Engineer: The target is ribonuclease VapC from Parvularcula sp.: MGRKALTIAPDTNVLIRAIVADDADQAIVAQRALDEASEVVISTPALCETVWALMKVYRWGSADVLATIQQLIEGANVSVDREAVDFGLRVMGKGADFADGMIAYDGARSGGIYVTFDRPVARNIAKAGLKVKTL

The starting design is an 88-residue minibinder: RYHRFWYALLWFNAERLFRRFKEVEKDDDGNDELKEQANSLRNLLKKRESLASSDDDDDDETRRWLRKVVYKLRKLQRAVDAARRRRR

Where does it sit?

Analyst: On a mostly helical surface. Binder helix 1 runs from target Gln31, Leu34 and Asp35 past target Gln71 to target Trp60 and Asp64, while binder helix 3 covers target Ala24, Asp25 and Ile28. All structures and outcomes here are computed predictions, not measurements. Residues belong to the binder unless I call them the target's, and each design is compared with the best so far, the reference.

Engineer: What does Phe5→Ile + Leu9→Ile + Arg16→Asn + Leu66→Glu do?

Analyst: Predicted affinity falls sharply, and no reliable pose emerges. In the reference, Phe5 and Leu9 meet target Gln71, Arg16 lies against target Trp60 and Asp64, and Leu66 covers target Ala24 and Ile28. Shortening position 16 and putting a charge against nonpolar side chains could both hurt.

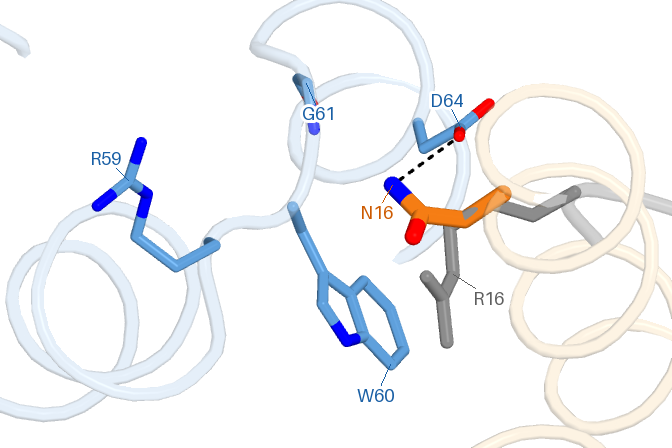
Arg16→Asn near target Arg59, Trp60 and Asp64, with the old side chain gray, the new orange and target residues blue. These views use one predicted model apiece and draw its polar contacts as dashes; only those that persist from model to model count as bonds in the text.

Engineer: And Phe5→Gln + Gln37→Val + Ser40→Glu + Ser50→Asp?

Analyst: It ranks higher and becomes the reference. Where Phe5 rests on target Gln71 and Leu72, Gln5 hydrogen-bonds to that leucine's backbone, suggesting a place for a polar donor. The helix 2 mutations make no lasting target contact, but may still contribute.

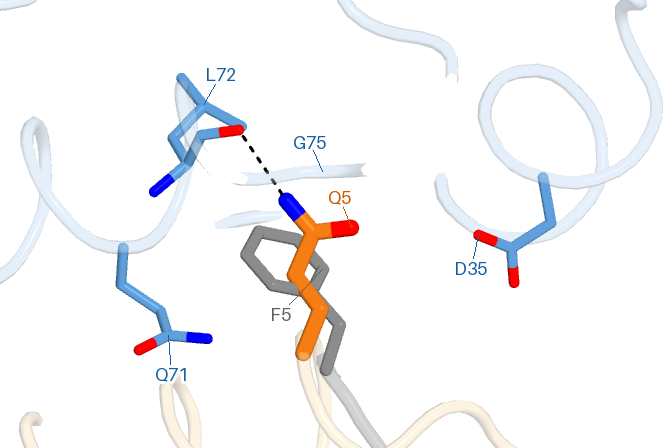
Phe5→Gln beside target Gln71, Leu72 and Gly75.

Engineer: How about Tyr2→Trp + Arg16→Tyr + Thr62→Ser + Leu66→Val?

Analyst: It is far less likely to bind, by the model, and its placement is uncertain. The mutations put at risk Tyr2's hydrogen bond to target Gln31, Arg16's fit by target Asp64, and the cover that Leu66 and, marginally, Thr62 give target Ile28.

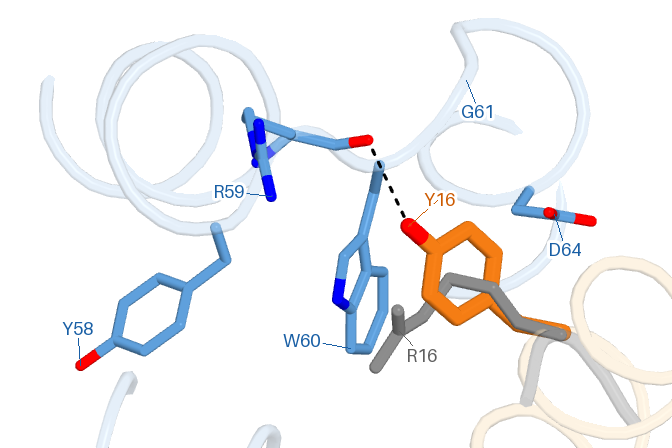
Arg16→Tyr near target Tyr58, Trp60 and Asp64.

Engineer: On helix 3, Arg63→Trp + Arg67→Ile + Val70→Asn + Arg74→His?

Analyst: That ranks lower. The binder shifts, with Trp63 spreading from target Ile28 to target Asp35, Asn70 hydrogen-bonding to target Gln31, and His74 keeping a bond to target Asp22's backbone. These may not repay the lost salt bridges, Arg67 to target Asp25 and Asp59 to target Arg32.

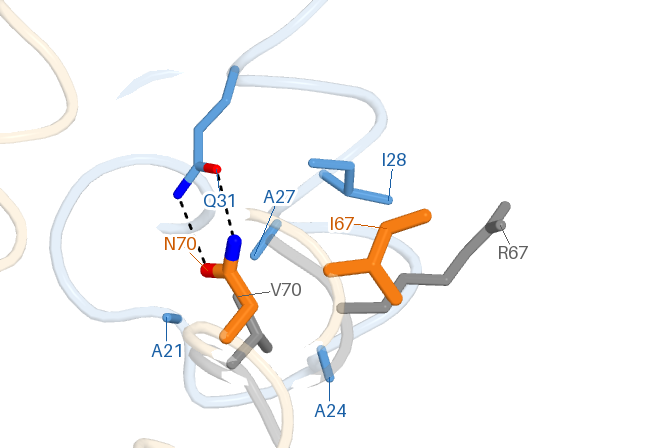
Val70→Asn and Arg67→Ile near target Ala24, Ile28 and Gln31, with the old binder overlaid on the new pose.

Engineer: What happens with Trp6→His + Asp81→Leu?

Analyst: It is predicted to bind much worse, with no dependable pose. Trp6 spans target Ala18, Gln31, Leu34 and Asp35, a surface the smaller, more polar histidine probably cannot fill. Asp81 has no stable target contact, though its replacement could matter indirectly.

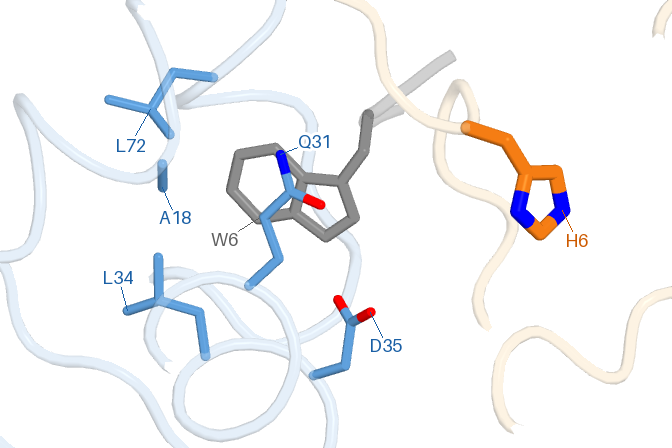
Trp6→His, overlaid on the earlier pose, among target Ala18, Gln31, Leu34 and Asp35.

Engineer: At the N-terminus, Arg1→Ser + His3→Ser?

Analyst: Predicted affinity rises, and both serines carry forward. His3 simply leans on target Asp35, whereas Ser3 hydrogen-bonds to it, a natural role for a small hydroxyl. Trp6 meanwhile trades that aspartate for target Ile19. Position 1 has no steady partner either way, but the two mutations' effects aren't separated.

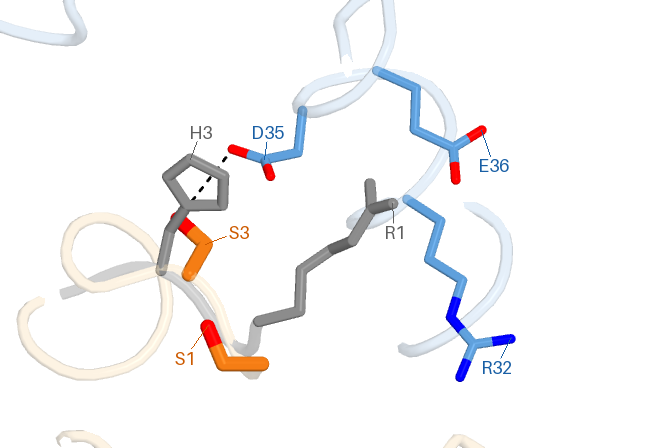
His3→Ser and Arg1→Ser with target Arg32, Asp35 and Glu36.

Engineer: What of Arg16→Lys + Leu66→Met?

Analyst: The design ranks far lower. Lys16 still meets target Trp60 and Asp64, and Met66 keeps target Ile28 while adding target Ala24. Gln5 loses contacts with target Gln71, and Trp6 with target Ile19, but the contacts hardly explain so large a drop.

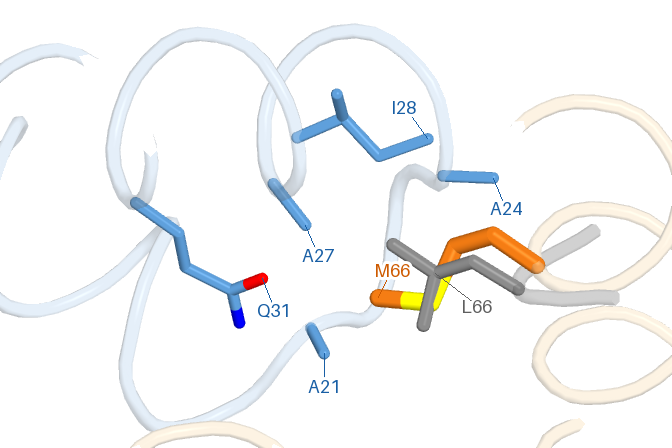
Leu66→Met near target Ala24, Ala27 and Ile28.

Engineer: And Trp6→Lys + Phe12→Gln + Leu66→Ser + Leu73→Asp?

Analyst: Predicted affinity falls steeply, and the model cannot place the binder with confidence. Trp6 normally covers target Ala18, Ile19 and Leu34, Phe12 target Ala67, and Leu66 target Ile28, while Leu73 grazes target Ala21. Making them all polar probably strips nonpolar packing from both contact helices.

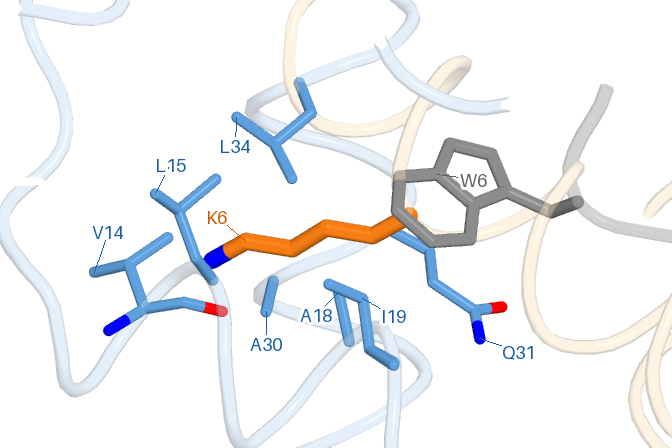
Trp6→Lys, overlaid on the earlier pose, among target Ala18, Ile19 and Leu34.

Engineer: How does Ala8→Glu + Arg74→Glu fare?

Analyst: It is much less likely to bind, by the model. Glu8 still touches target Gln71, but Glu74 gives up arginine's contact with target Asp22. Repulsion from that acidic loop is plausible, and Glu8 may also disturb Gln5, which loses contacts with target Gln71.

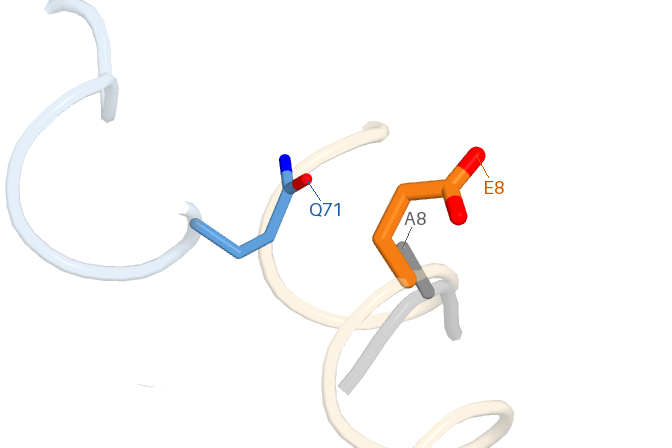
Ala8→Glu beside target Gln71.

Engineer: What about Gln5→His + Arg67→Pro?

Analyst: It is predicted to bind worse. In a shifted pose, His5 extends the backbone hydrogen bonding to target Gly75, but Trp6 leaves target Ala18 and Ile19. Pro67 touches target Ile28 in place of the salt bridge to target Asp25, and proline may also distort helix 3.

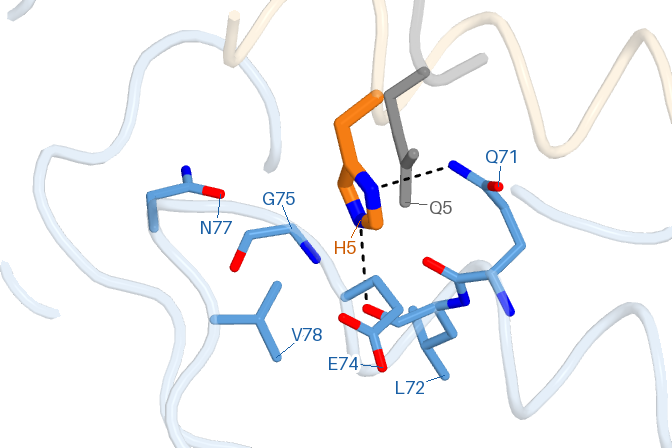
Gln5→His near target Gln71, Leu72 and Gly75.

Engineer: And Trp6→Met + Leu66→Tyr?

Analyst: This ranks much lower. Met6 reaches target Gln31 and Asp35 but abandons the nonpolar patch of target Ala18, Ile19, Leu34 and Leu72, so a thin chain seems a poor substitute for a broad ring. Tyr66 keeps target Ile28 and adds target Gln31, perhaps explaining why Tyr2 loses its hydrogen bond there.

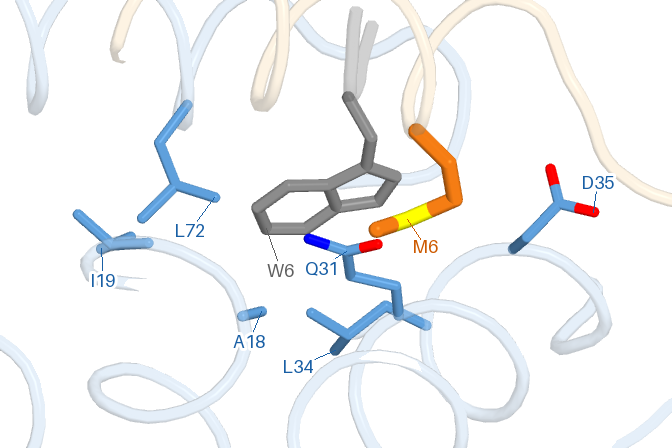
Trp6→Met among target Ala18, Ile19, Gln31 and Leu34.

Engineer: Suppose it's Leu10→Ala + Leu66→Tyr?

Analyst: Predicted affinity falls a long way, leaving no trustworthy pose. Leu10 only brushes target Ala21, but may support the binder's own fold. Tyrosine may also fit less well than leucine against target Ile28, though neither design containing it isolates that effect.

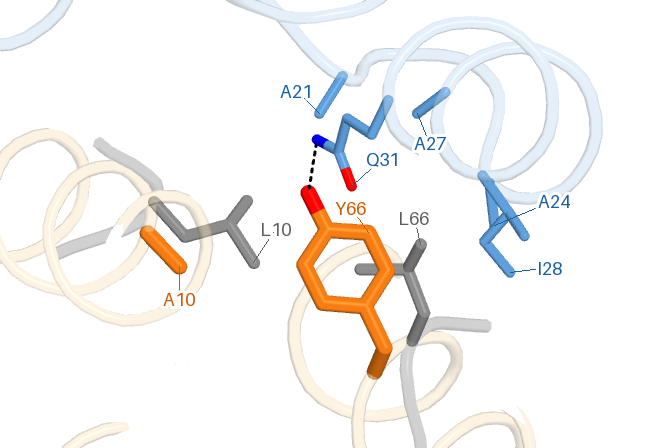
Leu66→Tyr and Leu10→Ala near target Ala21, Ala24 and Ile28.

Engineer: What comes of Trp6→Asn + Arg67→Glu?

Analyst: It is predicted to bind far worse. The binder moves, and Asn6 merely skims target Gln31, Leu34 and Asp35. Glu67 lies against target Ile28 and cannot replace arginine's salt bridge to target Asp25. Lost packing and reversed charge probably both count.

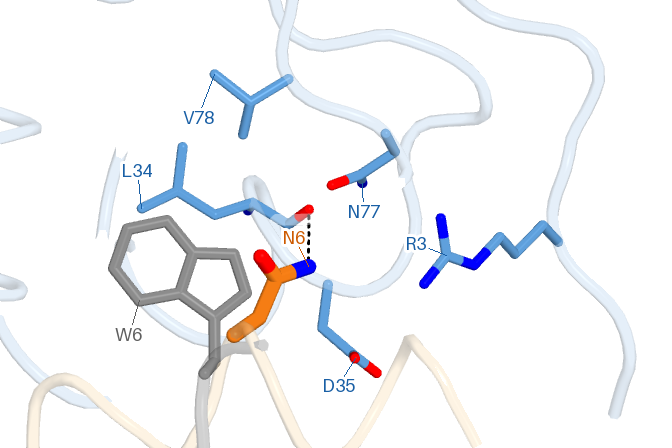
Trp6→Asn near target Leu34 and Asp35, with the old binder overlaid on the new pose.

Engineer: And Arg63→Tyr + Arg74→Ile?

Analyst: It ranks far below the reference. Tyr63 removes a like-charge pairing with target Arg32 and rests against it, but leaves target Ile28. Ile74 extends from target Asp22 to target Asp23 and Ala24. The pose changes and Asp59 loses its salt bridge to target Arg32, so the new packing may come at the expense of charge matching.

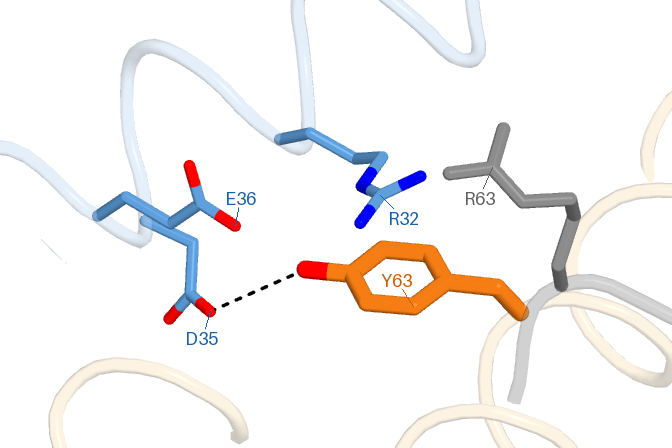
Arg63→Tyr near target Arg32, Asp35 and Glu36, with the old binder overlaid on the new pose.

Engineer: How about Leu10→Gln + Leu66→Arg?

Analyst: By the model, it is far less likely to bind. There is no credible pose to inspect, but the leucines normally sit by target Ala21 and Ile28, nonpolar side chains that offer little to an amide or a charge.

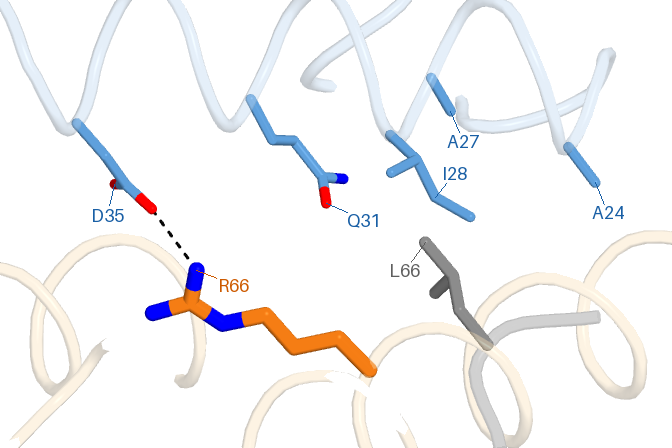
Leu66→Arg near target Ala24, Ile28 and Gln31.

Engineer: What does Phe12→Ile + Ser54→Glu do?

Analyst: It is predicted to bind better and becomes the reference. Ile12 keeps phenylalanine's contacts with target Ala67 and Gln71, and Asn13 regains a hydrogen bond to target Ile19's backbone. The smaller side chain may let helix 1 settle, although Glu54, in a loop without steady target contact, could share the credit.

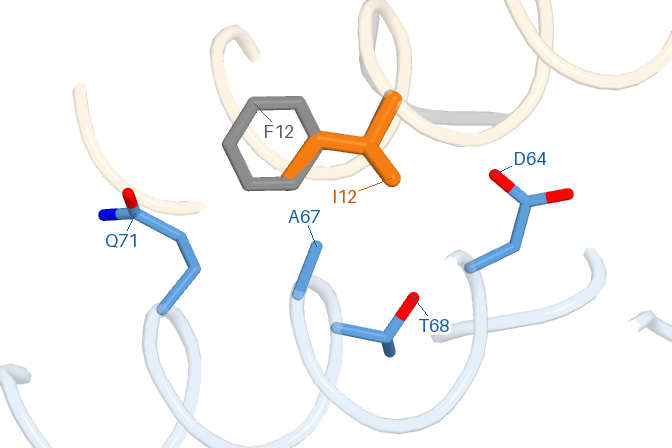
Phe12→Ile beside target Ala67, Thr68 and Gln71.

Engineer: And Arg16→Phe + Arg19→Lys?

Analyst: Predicted affinity falls heavily. Phe16 keeps target Trp60 and Asp64 and adds target Arg59, while Lys19 preserves the salt bridge to that aspartate, so local contacts don't explain it. Arginine's flat, charged tip may suit position 16 particularly well; Trp6 also slips off target Ile19 and Leu72.

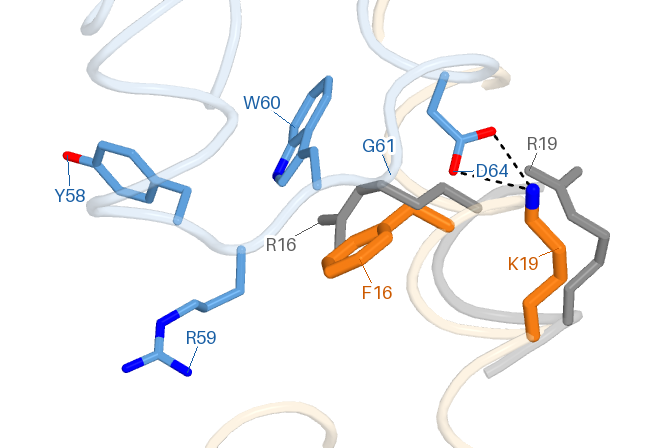
Arg16→Phe and Arg19→Lys near target Arg59, Trp60 and Asp64.

Engineer: What of Ala8→Ser + Arg19→Gln?

Analyst: It ranks about the same, so the reference stays. Ser8 touches target Gln71 as alanine does, while Gln19 loses the salt bridge to target Asp64. That bridge may be dispensable, or offset by new contacts such as Tyr2 with target Ile28. Trp6 loses target Ile19 here too, so that loss alone is unlikely to explain the earlier drops.

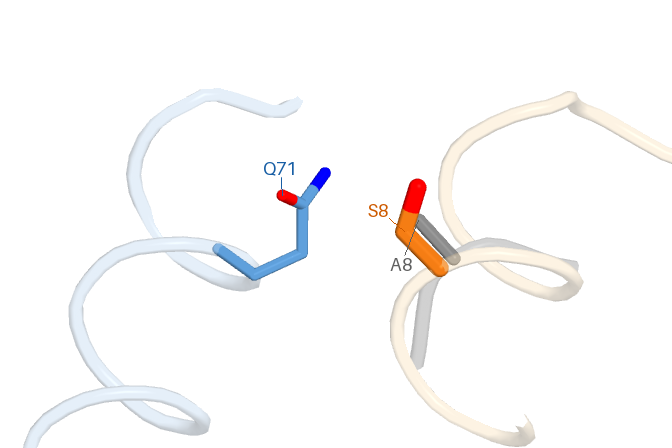
Ala8→Ser beside target Gln71.

Engineer: And Gln5→Met + Arg16→Glu + Arg63→Gln + Arg74→Gln?

Analyst: It is predicted to bind much worse. Met5 forfeits the hydrogen bonds to target Gln71 and Leu72, and Glu16 brings negative charge next to target Asp64. Gln63 leaves target Ile28, and Gln74 moves from target Asp22 to target Ala24. Lost bonds and repulsion plausibly outweigh the new backbone bonds from positions 16 and 74.

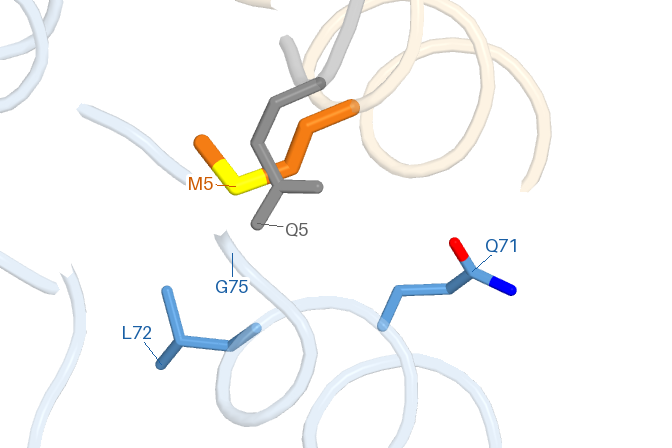
Gln5→Met near target Gln71, Leu72 and Gly75.

Engineer: Which design is best overall?

Analyst: The one carrying Arg1→Ser + His3→Ser + Phe5→Gln + Phe12→Ile + Gln37→Val + Ser40→Glu + Ser50→Asp + Ser54→Glu. It ranks far higher than the start, with a confidently predicted interface.

Its sequence is: SYSRQWYALLWINAERLFRRFKEVEKDDDGNDELKEVANELRNLLKKREDLASEDDDDDDETRRWLRKVVYKLRKLQRAVDAARRRRR

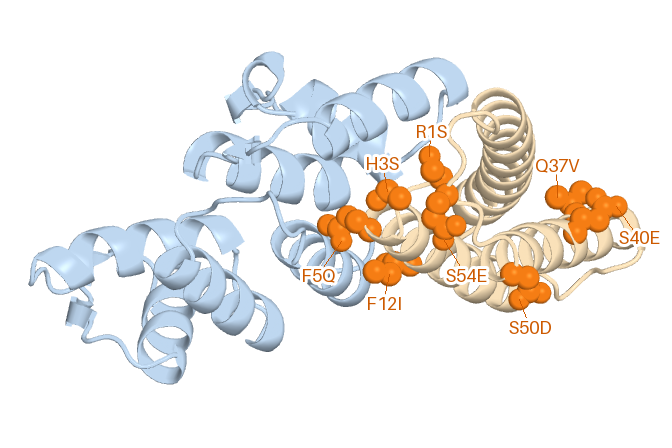
The final complex, with the target pale blue, the binder pale orange and side chains that differ from the start as orange spheres.

Engineer: So what does this target want from a binder?

Analyst: The predictions favor a broad aromatic, Trp6, on target Ala18, Ile19, Leu34 and Leu72, surrounded by hydrogen bonds: Tyr2 to target Gln31, Ser3 to target Asp35, and Gln5 to target Gln71 and Leu72. Farther along helix 1, they favor aliphatic Leu9 and Ile12 by target Gln71, Asn13 bonding to the backbone of target Ile19 and Val20, and Arg16 against target Trp60 and Asp64. Position 19 looks more tolerant.

On helix 3, they favor Leu66 on target Ile28, Val70 by target Ala24, and complementary charges: Asp59 with target Arg32, Arg67 with target Asp25, and Arg74 near target Asp22.

Because the mutations come in groups, each preference is an inference. Still, every design replacing Trp6, Arg16 or Leu66 ranks far lower, even with similar side chains. The predictions favor keeping those three, and avoiding acids opposite the target's aspartates, polar groups on its nonpolar patches, and proline within helix 3.